A tryptophan sits on a loop at one side of this binding site, offering its broad indole ring to a partner. Elsewhere in the site, a helix presents small hydrophobic side chains bordered by arginines. The target is a DUF2267 domain-containing protein from Halobacteria, and the binder is a 65-residue minibinder with three helices.

Target sequence: MFGALTESEFKQAVKEVAFRAGRDVDDATVAERVNAAAASFHVVRVEPDAVEHVVPAFDGTEAAYVAGPRAWPTEPEHAEDLPHILDVRARDVDRSALAGRVRQQLRTTVEQAAARGDADRLHDVLDVTYDVETWADVDLADTRGLVDGALANL

Starting binder: MKTKEEAIKELVEIAKEIVEEMSKRGFSPEEAAQATFMIAHGAHQIFFGPPTKEDMKKIRKLALQ

The two are predicted to dock like this:
């Protein structure tokens, strides 16, 4: 079971960590680095209009962020004391809905990498598909087929 | 002079402090570890750029402690 942060919570926390560690960065720099983390599938950004389906307790006034398939272990230290469901979980994530969004992001990434002839990016996407299938119950063989076809045309 | 390994530890420790401040809203231990990881990883992007797989393992391990 995964939690989420709102976009403002995540970006403000990142900025504060940087500040306490000795680097005062502006909001644009924080946004740029957070976007890079999303592009590499280390975090997943959920657009405001999808937040209600992915993080039901969030009201969708802003985007949400969840730890992505590249970054979070598929089986973290198991917690037998997971919070009771009737205790309102402010940050519970629908993993199936999240996985569907990651699949679409992967397809877009393949199309863009193919258009650029970016073989390194295409190989990276292959690795990500296996991490995603371990992280969530989805089948990404079609996506790998797209990657293989794109690599063959380089 | 601080090594990258020492810097990663510092980023995670600061992230834990911030998450503890946020956890007044009822984070479970697993949610707190995930938030710590995300925040420390974001800070790593600022200081060092994208983490390597080994950096990710280190950040994740420290966040789960």
């Amino acid at each position: 079971m995964f939690g989420a942060l709102t976009e403002s919570e995540f970006k403000q926390a990142v900025k504060e960590v940087a500040f306490r560690a000795g680097r005062d960065v502006d909001d644009a720099t924080v946004a740029e680095r957070v976007n890079a983390a999303a592009a590499s599938f280390h975090v997943v950004r959920v657009e405001p209009d999808a937040v209600e389906h992915v993080v039901p307790a969030f009201d969708g006034t802003e985007a949400a962020y969840v730890a992505g398939p590249r970054a979070w272990p598929t089986e973290p230290e198991h917690a037998e004391d997971l919070p009771h469901i009737l205790d309102v979980r402010a940050r519970d994530v629908d993993r199936s809905a999240l996985a569907g969004r990651v699949r679409q992001q992967l397809r877009t990434t393949v199309e863009q990498a193919a258009a650029r002839g970016d073989a390194d990016r295409l190989h990276d996407v292959l690795d990500v598909t296996y991490d995603v299938e371990t992280w969530a119950d989805v089948d990404l063989a079609d996506t790998r087929g797209l990657v293989d076809g794109a690599l063959a045309n380089l | 002079m601080k090594t990258k390994e020492e810097a990663i530890k510092e980023l995670v420790e600061i992230a834990k402090e911030i998450v503890e401040e946020m956890s007044k809203r009822g984070f479970s231990p697993e949610e707190a570890a995930q938030a710590t990881f995300m925040i420390a990883h974001g800070a790593h992007q600022i200081f060092f750029g994208p983490p390597t797989k080994e950096d990710m393992k280190k950040i994740r391990k420290l966040a789960l402690q």

Nothing here is measured in a binding experiment: both structures and outcomes are computed predictions.

At the start, binder helix 1 lies against target V17 and R20, helix 2 runs through the middle of the site, and helix 3 reaches the tryptophan, W72. Each step makes one or two substitutions in the running best, initially the starting binder, and is compared with it.

## Step 1: H41I

What happens when isoleucine replaces a histidine in helix 2?

Prediction: H41I is predicted to improve binding. The histidine rests against target A37 and H42 and hydrogen bonds to the latter, whereas isoleucine only grazes these two and A71. Nearby, binder I39 gains contact with target V14, and binder Q45 with target A36, so a better-seated helix may outweigh the lost bond. H41I joins the running best.

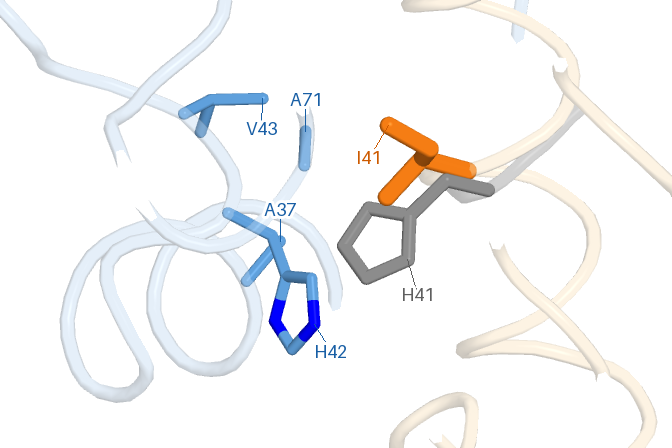
H41I, with the old side chain in gray, the new one in orange and target A37, H42, V43 and A71 in blue. Dashes in these pictures mark polar contacts in a single prediction; the description keeps to bonds found in a majority of the models.

## Step 2: Q34R and I46Q

How does helix 2 fare with arginine at 34 and glutamine at 46?

Prediction: With Q34R and I46Q, predicted affinity decreases. R34 keeps target F2, adds M1 and W72, and hydrogen bonds to the M1 backbone. Q46 trades target A18 and V25 for V30. A polar amide in that greasy patch is a plausible cost, though neither substitution is tested alone. Both are dropped.

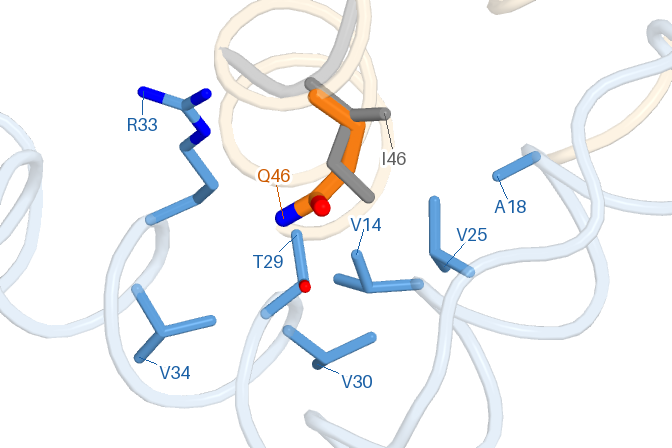
I46Q among target V14, A18, V25, V30 and R33.

## Step 3: A15S

Does a hydroxyl at position 15 of helix 1 matter?

Prediction: A15S leaves predicted affinity about the same. Serine, nearly as small as alanine, makes the same glancing contact with target V17. Binder L11 loses V17, while binder E30 picks up target I85. Alanine stays.

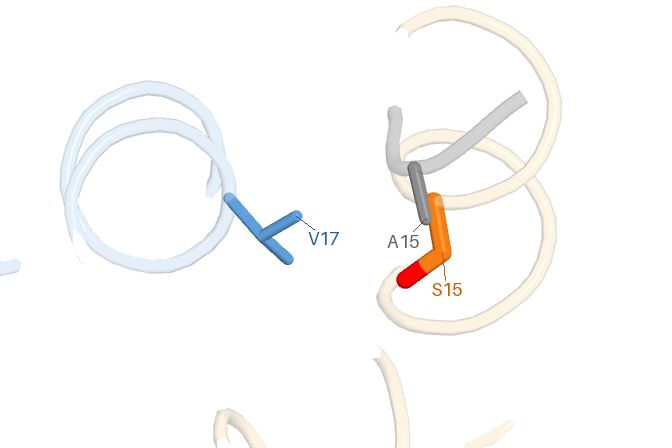
A15S beside target V17.

## Step 4: F37V

What if valine replaces the helix 2 phenylalanine facing the tryptophan loop?

Prediction: Predicted affinity increases with F37V. Valine touches target A71 and W72, just as the ring does. Elsewhere, binder E10, E31 and M38 gain target A21, G3 and V43 respectively, and E31 no longer sits near the like charge of target D92. The smaller side chain may let the binder settle more closely. F37V is carried forward.

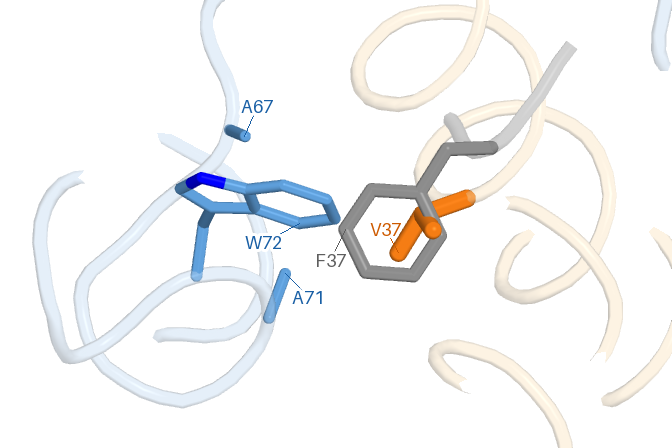
F37V against target A67, A71 and W72.

## Step 5: P29L and E30L

What do two leucines do at the start of helix 2?

Prediction: P29L with E30L makes no clear difference to predicted binding. Neither original residue has a consistent partner, while L29 meets target L86 and L30 meets target F2, P76 and L82. Binder E31 and R60 lose target G3 and P73 respectively, perhaps offsetting the gain. The pair is not kept.

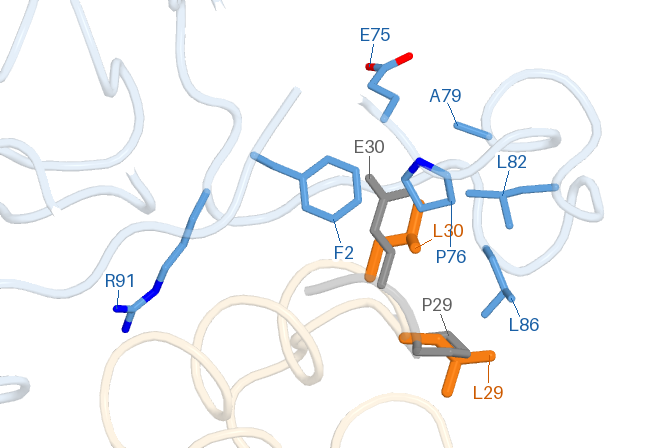
P29L and E30L near target F2, P76, L82 and L86.

## Step 6: A33Y

How does an aromatic ring at position 33 of helix 2 affect binding?

Prediction: Predicted affinity holds steady with A33Y. Alanine only brushes target W72, whereas tyrosine lies against both W72 and I85. Binder K57 also forms a salt bridge with target E75. These added contacts do not explain the flat result, and alanine remains.

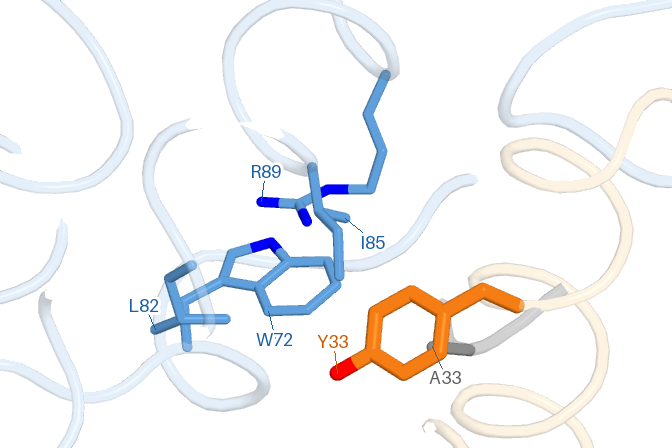
A33Y with target W72, L82, I85 and R89.

## Step 7: A33L

And what about leucine in the same place?

Prediction: A33L is also predicted to leave binding much as it is. Leucine turns alanine's light touch on target W72 into fuller packing, but as with tyrosine, covering more of the tryptophan from here seems to add little. The running best is unchanged.

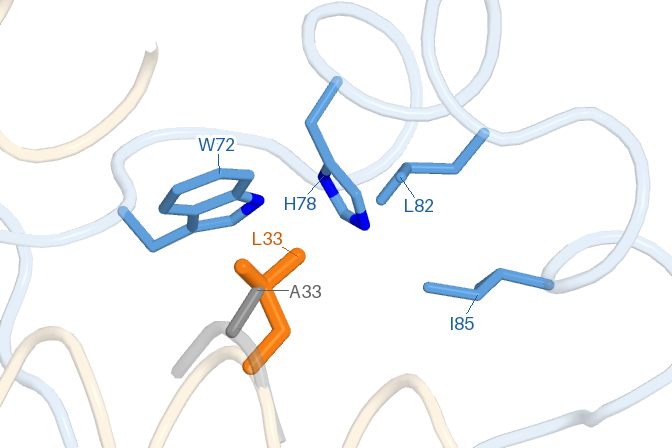
A33L with target W72, H78, L82 and I85.

## Step 8: I14L and K53R

What comes of conservative substitutions in helices 1 and 3?

Prediction: Together, I14L and K53R have little effect on predicted affinity. Leucine covers the same target V17, R20 and A21 as isoleucine, although binder L11 loses V17. Unlike the unpartnered lysine, R53 forms a salt bridge with target D131, but it also approaches the positive target R70. Neither is retained.

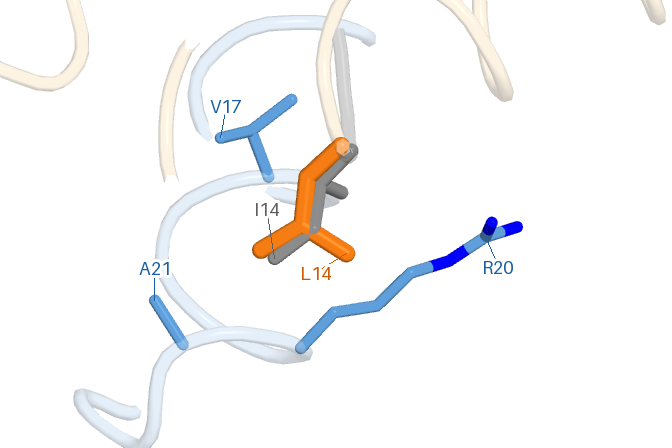
I14L facing target V17, R20 and A21.

## Step 9: A35I and I39M

What follows from reshaping the hydrophobic face of helix 2?

Prediction: Modelled binding is about level after A35I and I39M. I35 adds target G3 to alanine's contact with L5. M39 keeps target A13 and V17 but gives up L5, F10 and V14, and helix 1 sheds some packing too. The contacts leave it unclear why this costs so little. Both are set aside.

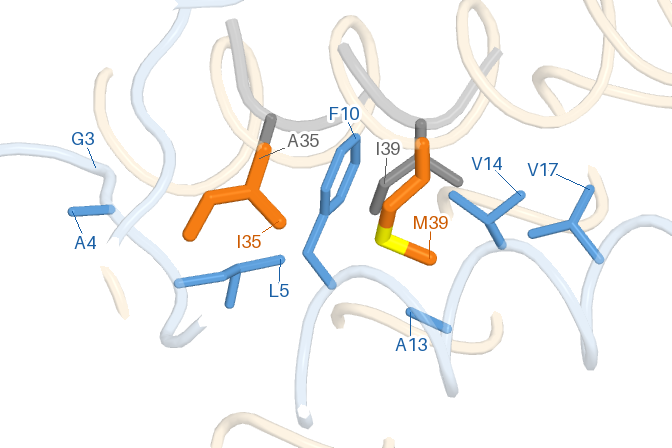
A35I and I39M among target G3, L5, F10, A13, V14 and V17.

## Step 10: I39M and L64V

What if that methionine is paired with a valine near the end of helix 3?

Prediction: I39M with L64V brings no real change in predicted affinity. M39 now holds target L5 and A13 while losing F10, V14 and V17, and the shorter V64 still reaches target W72. Binder R25 gains a hydrogen bond to the target A4 backbone and contact with F58, which may compensate. The running best stands.

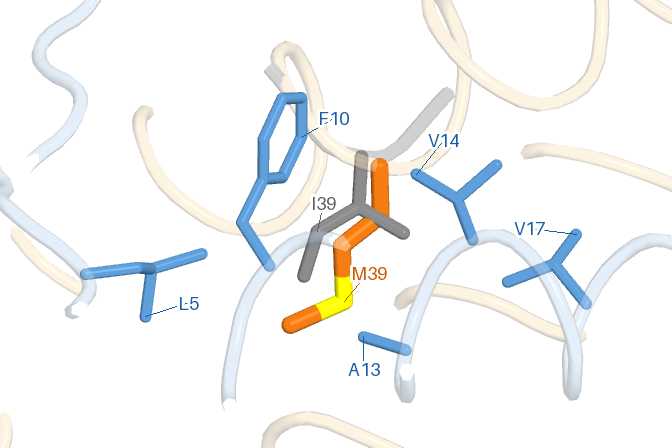
I39M among target L5, F10, A13, V14 and V17.

## Step 11: F47Q

How does glutamine compare with phenylalanine at the end of helix 2?

Prediction: F47Q is predicted to neither improve nor impair binding. The ring lies across target A18, A21 and R23, while glutamine merely skims R23. The backbone of binder I46 also loses its hydrogen bond to R23. The contacts do not account for this tolerance, and F47 stays.

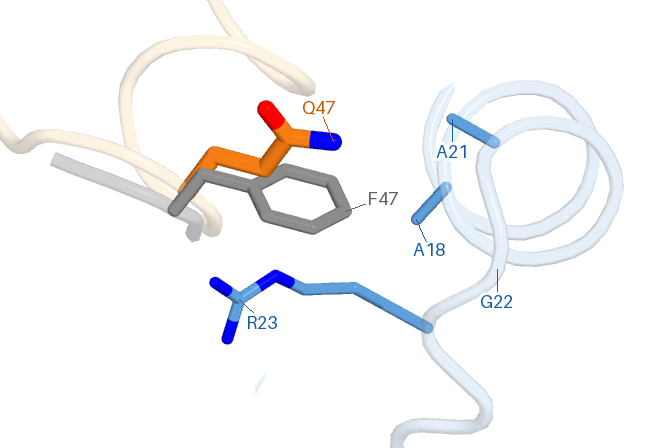
F47Q beside target A18, A21, G22 and R23.

## Step 12: K53R

What does arginine at position 53 of helix 3 do by itself?

Prediction: Predicted affinity is essentially unchanged by K53R. Arginine again pairs with target D131, where lysine has no lasting contact. Exposed salt bridges often yield little because water already solvates both charges, which may apply here. Lysine is kept.

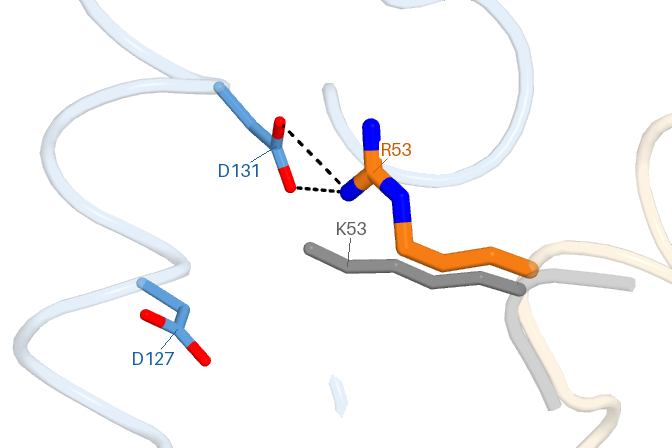
K53R near target D127 and D131.

## Step 13: V37Y and F47W

How do larger aromatic side chains at two helix 2 positions fare?

Prediction: V37Y with F47W is predicted to impair binding severely. W47 touches the same target A18, A21 and R23 as phenylalanine. Y37 hydrogen bonds to the target A71 backbone but loses W72, and the packing gained by binder E10, E31 and M38 in step 4 disappears. That reversal suggests bulk at 37 is the problem, although W47 may contribute. Both are rejected.

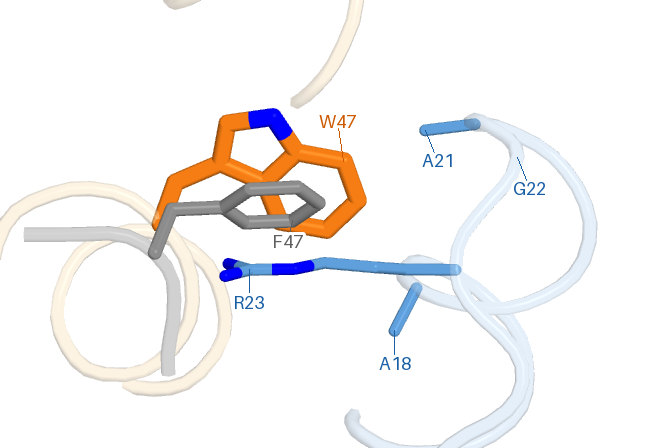
F47W beside target A18, A21, G22 and R23.

## Step 14: K53H

Does histidine behave differently from lysine at position 53?

Prediction: K53H leaves predicted binding where it is. Neither side chain keeps in contact with the target, so this helix 3 position appears peripheral. The substitution is not adopted.

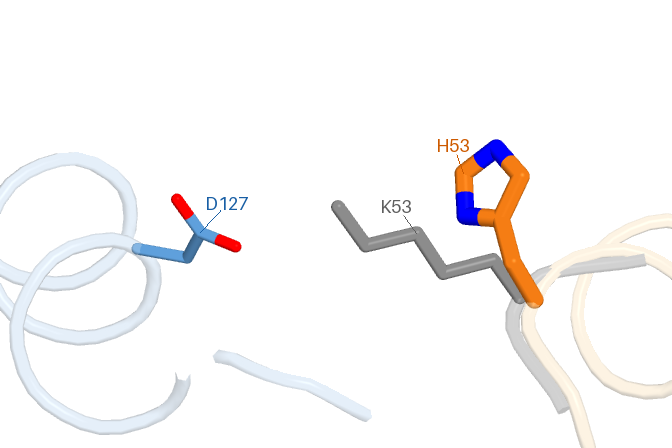
K53H with target D127.

## Step 15: E21Y

What happens when tyrosine replaces a glutamate in helix 1?

Prediction: With E21Y, predicted affinity stays about level. The glutamate's salt bridge to target R20 goes, tyrosine finds no stable partner, and binder I18 also loses R20. Binder E17 still pairs with that arginine, which may be enough. E21 remains.

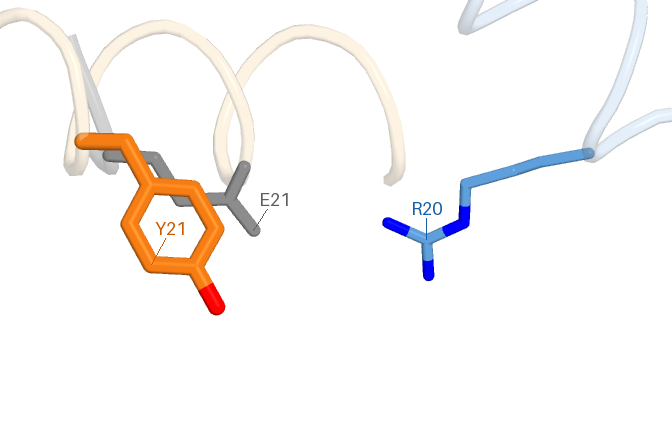
E21Y with target R20.

## Step 16: A15L

What does leucine do at position 15 of helix 1?

Prediction: Predicted affinity decreases sharply with A15L. Leucine lacks even alanine's faint contact with target V17. Binder E10, L11 and I18 lose target A21, V17 and A13 respectively, though M38 gains target L5. Since serine is tolerated, the likely reason is size: leucine may push helix 1 out of position. It is discarded.

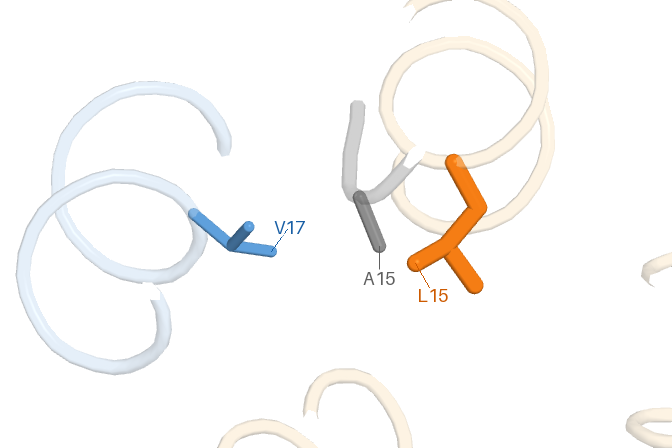
A15L with target V17.

## Step 17: E30R and M56V

What comes of reversing a charge in helix 2 while shortening a side chain in helix 3?

Prediction: E30R and M56V together are predicted to improve binding. Where glutamate has no regular partner, R30 lightly touches target M1 and E77. V56 keeps methionine's contact with target A71 but loses H42. A positive charge may suit the acidic surroundings of E77, but the contacts explain little and neither substitution is isolated. Both enter the running best.

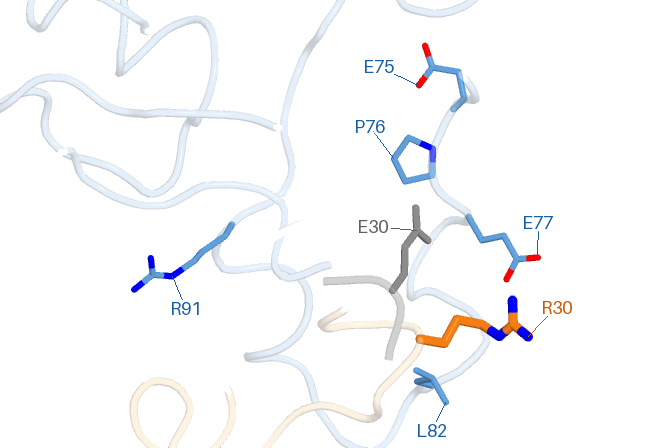
E30R near target E75, P76, E77, L82 and R91.

## Step 18: F27R

How does arginine fare in the loop between helices 1 and 2?

Prediction: F27R has no appreciable effect on predicted affinity. Phenylalanine nestles against target F2 and V88, while arginine makes no persistent contact, suggesting that this packing is dispensable. The running best keeps F27.

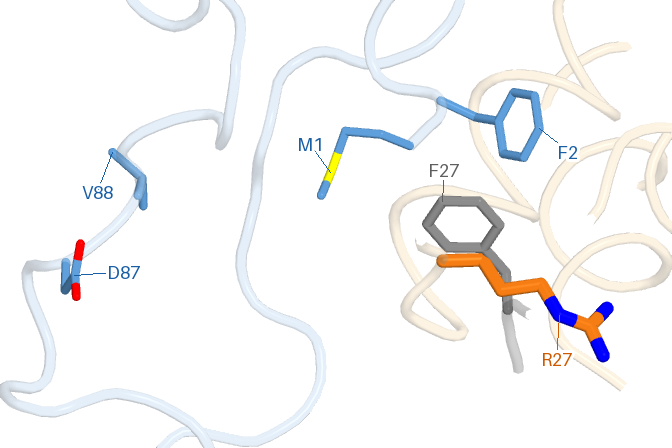
F27R with target M1, F2, D87 and V88.

## Step 19: E21W

What if position 21 of helix 1 carries tryptophan?

Prediction: Predicted binding is much the same with E21W. As with tyrosine, the salt bridge to target R20 is lost and the ring finds no steady partner. Binder I18, I39 and Q45 lose target R20, V17 and A36 respectively, while F27 gains target R91. The bridge again seems optional, and E21W is not kept.

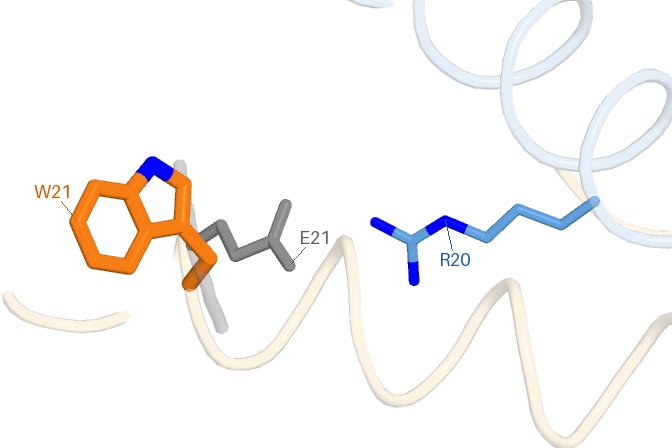
E21W with target R20.

## The overall best

The best design comes from step 17 and carries F37V, H41I, E30R and M56V. Its predicted affinity is far higher than that of the starting binder, and its interface is modelled with confidence.

Final binder: MKTKEEAIKELVEIAKEIVEEMSKRGFSPREAAQATVMIAIGAHQIFFGPPTKEDVKKIRKLALQ

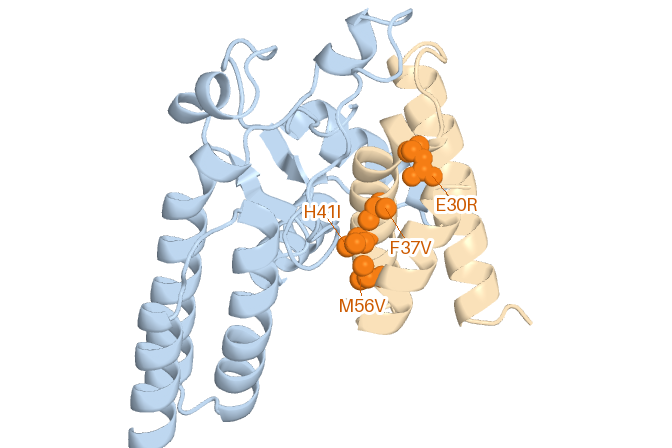
The final complex, with the target in pale blue, the binder in pale orange and the side chains changed by E30R, F37V, H41I and M56V as orange spheres.

## What this target wants

The predictions favor a largely hydrophobic helix 2 at the center of the interface. Binder M38 lies against target F10 and strand residues V43 and Y65 to A67, while I39 covers target L5, F10, A13 and V17. Binder I46 meets target A18, V25 and R33. Compact, branched side chains are preferred beside the target's loops: valine at 37 against W72, and isoleucine at 41 against H42 and A71.

On the flanks, the modelled binder sets aliphatic I14 and I18 against target V17, acidic E17 and E21 against target R20, and R60 and L64 against target W72. Position 15 is best kept small, and arginine at 30 with valine at 56 is favored as a pair.

The predictions argue against leucine at 15, phenylalanine at 37, and the combinations V37Y with F47W and Q34R with I46Q. Added contacts at 33 or 53 bring no clear predicted gain, and lost ones at 21, 27 or 47 no clear penalty. What the predictions seem to favor most is side chains sized to let helices 1 and 2 sit closely against the target.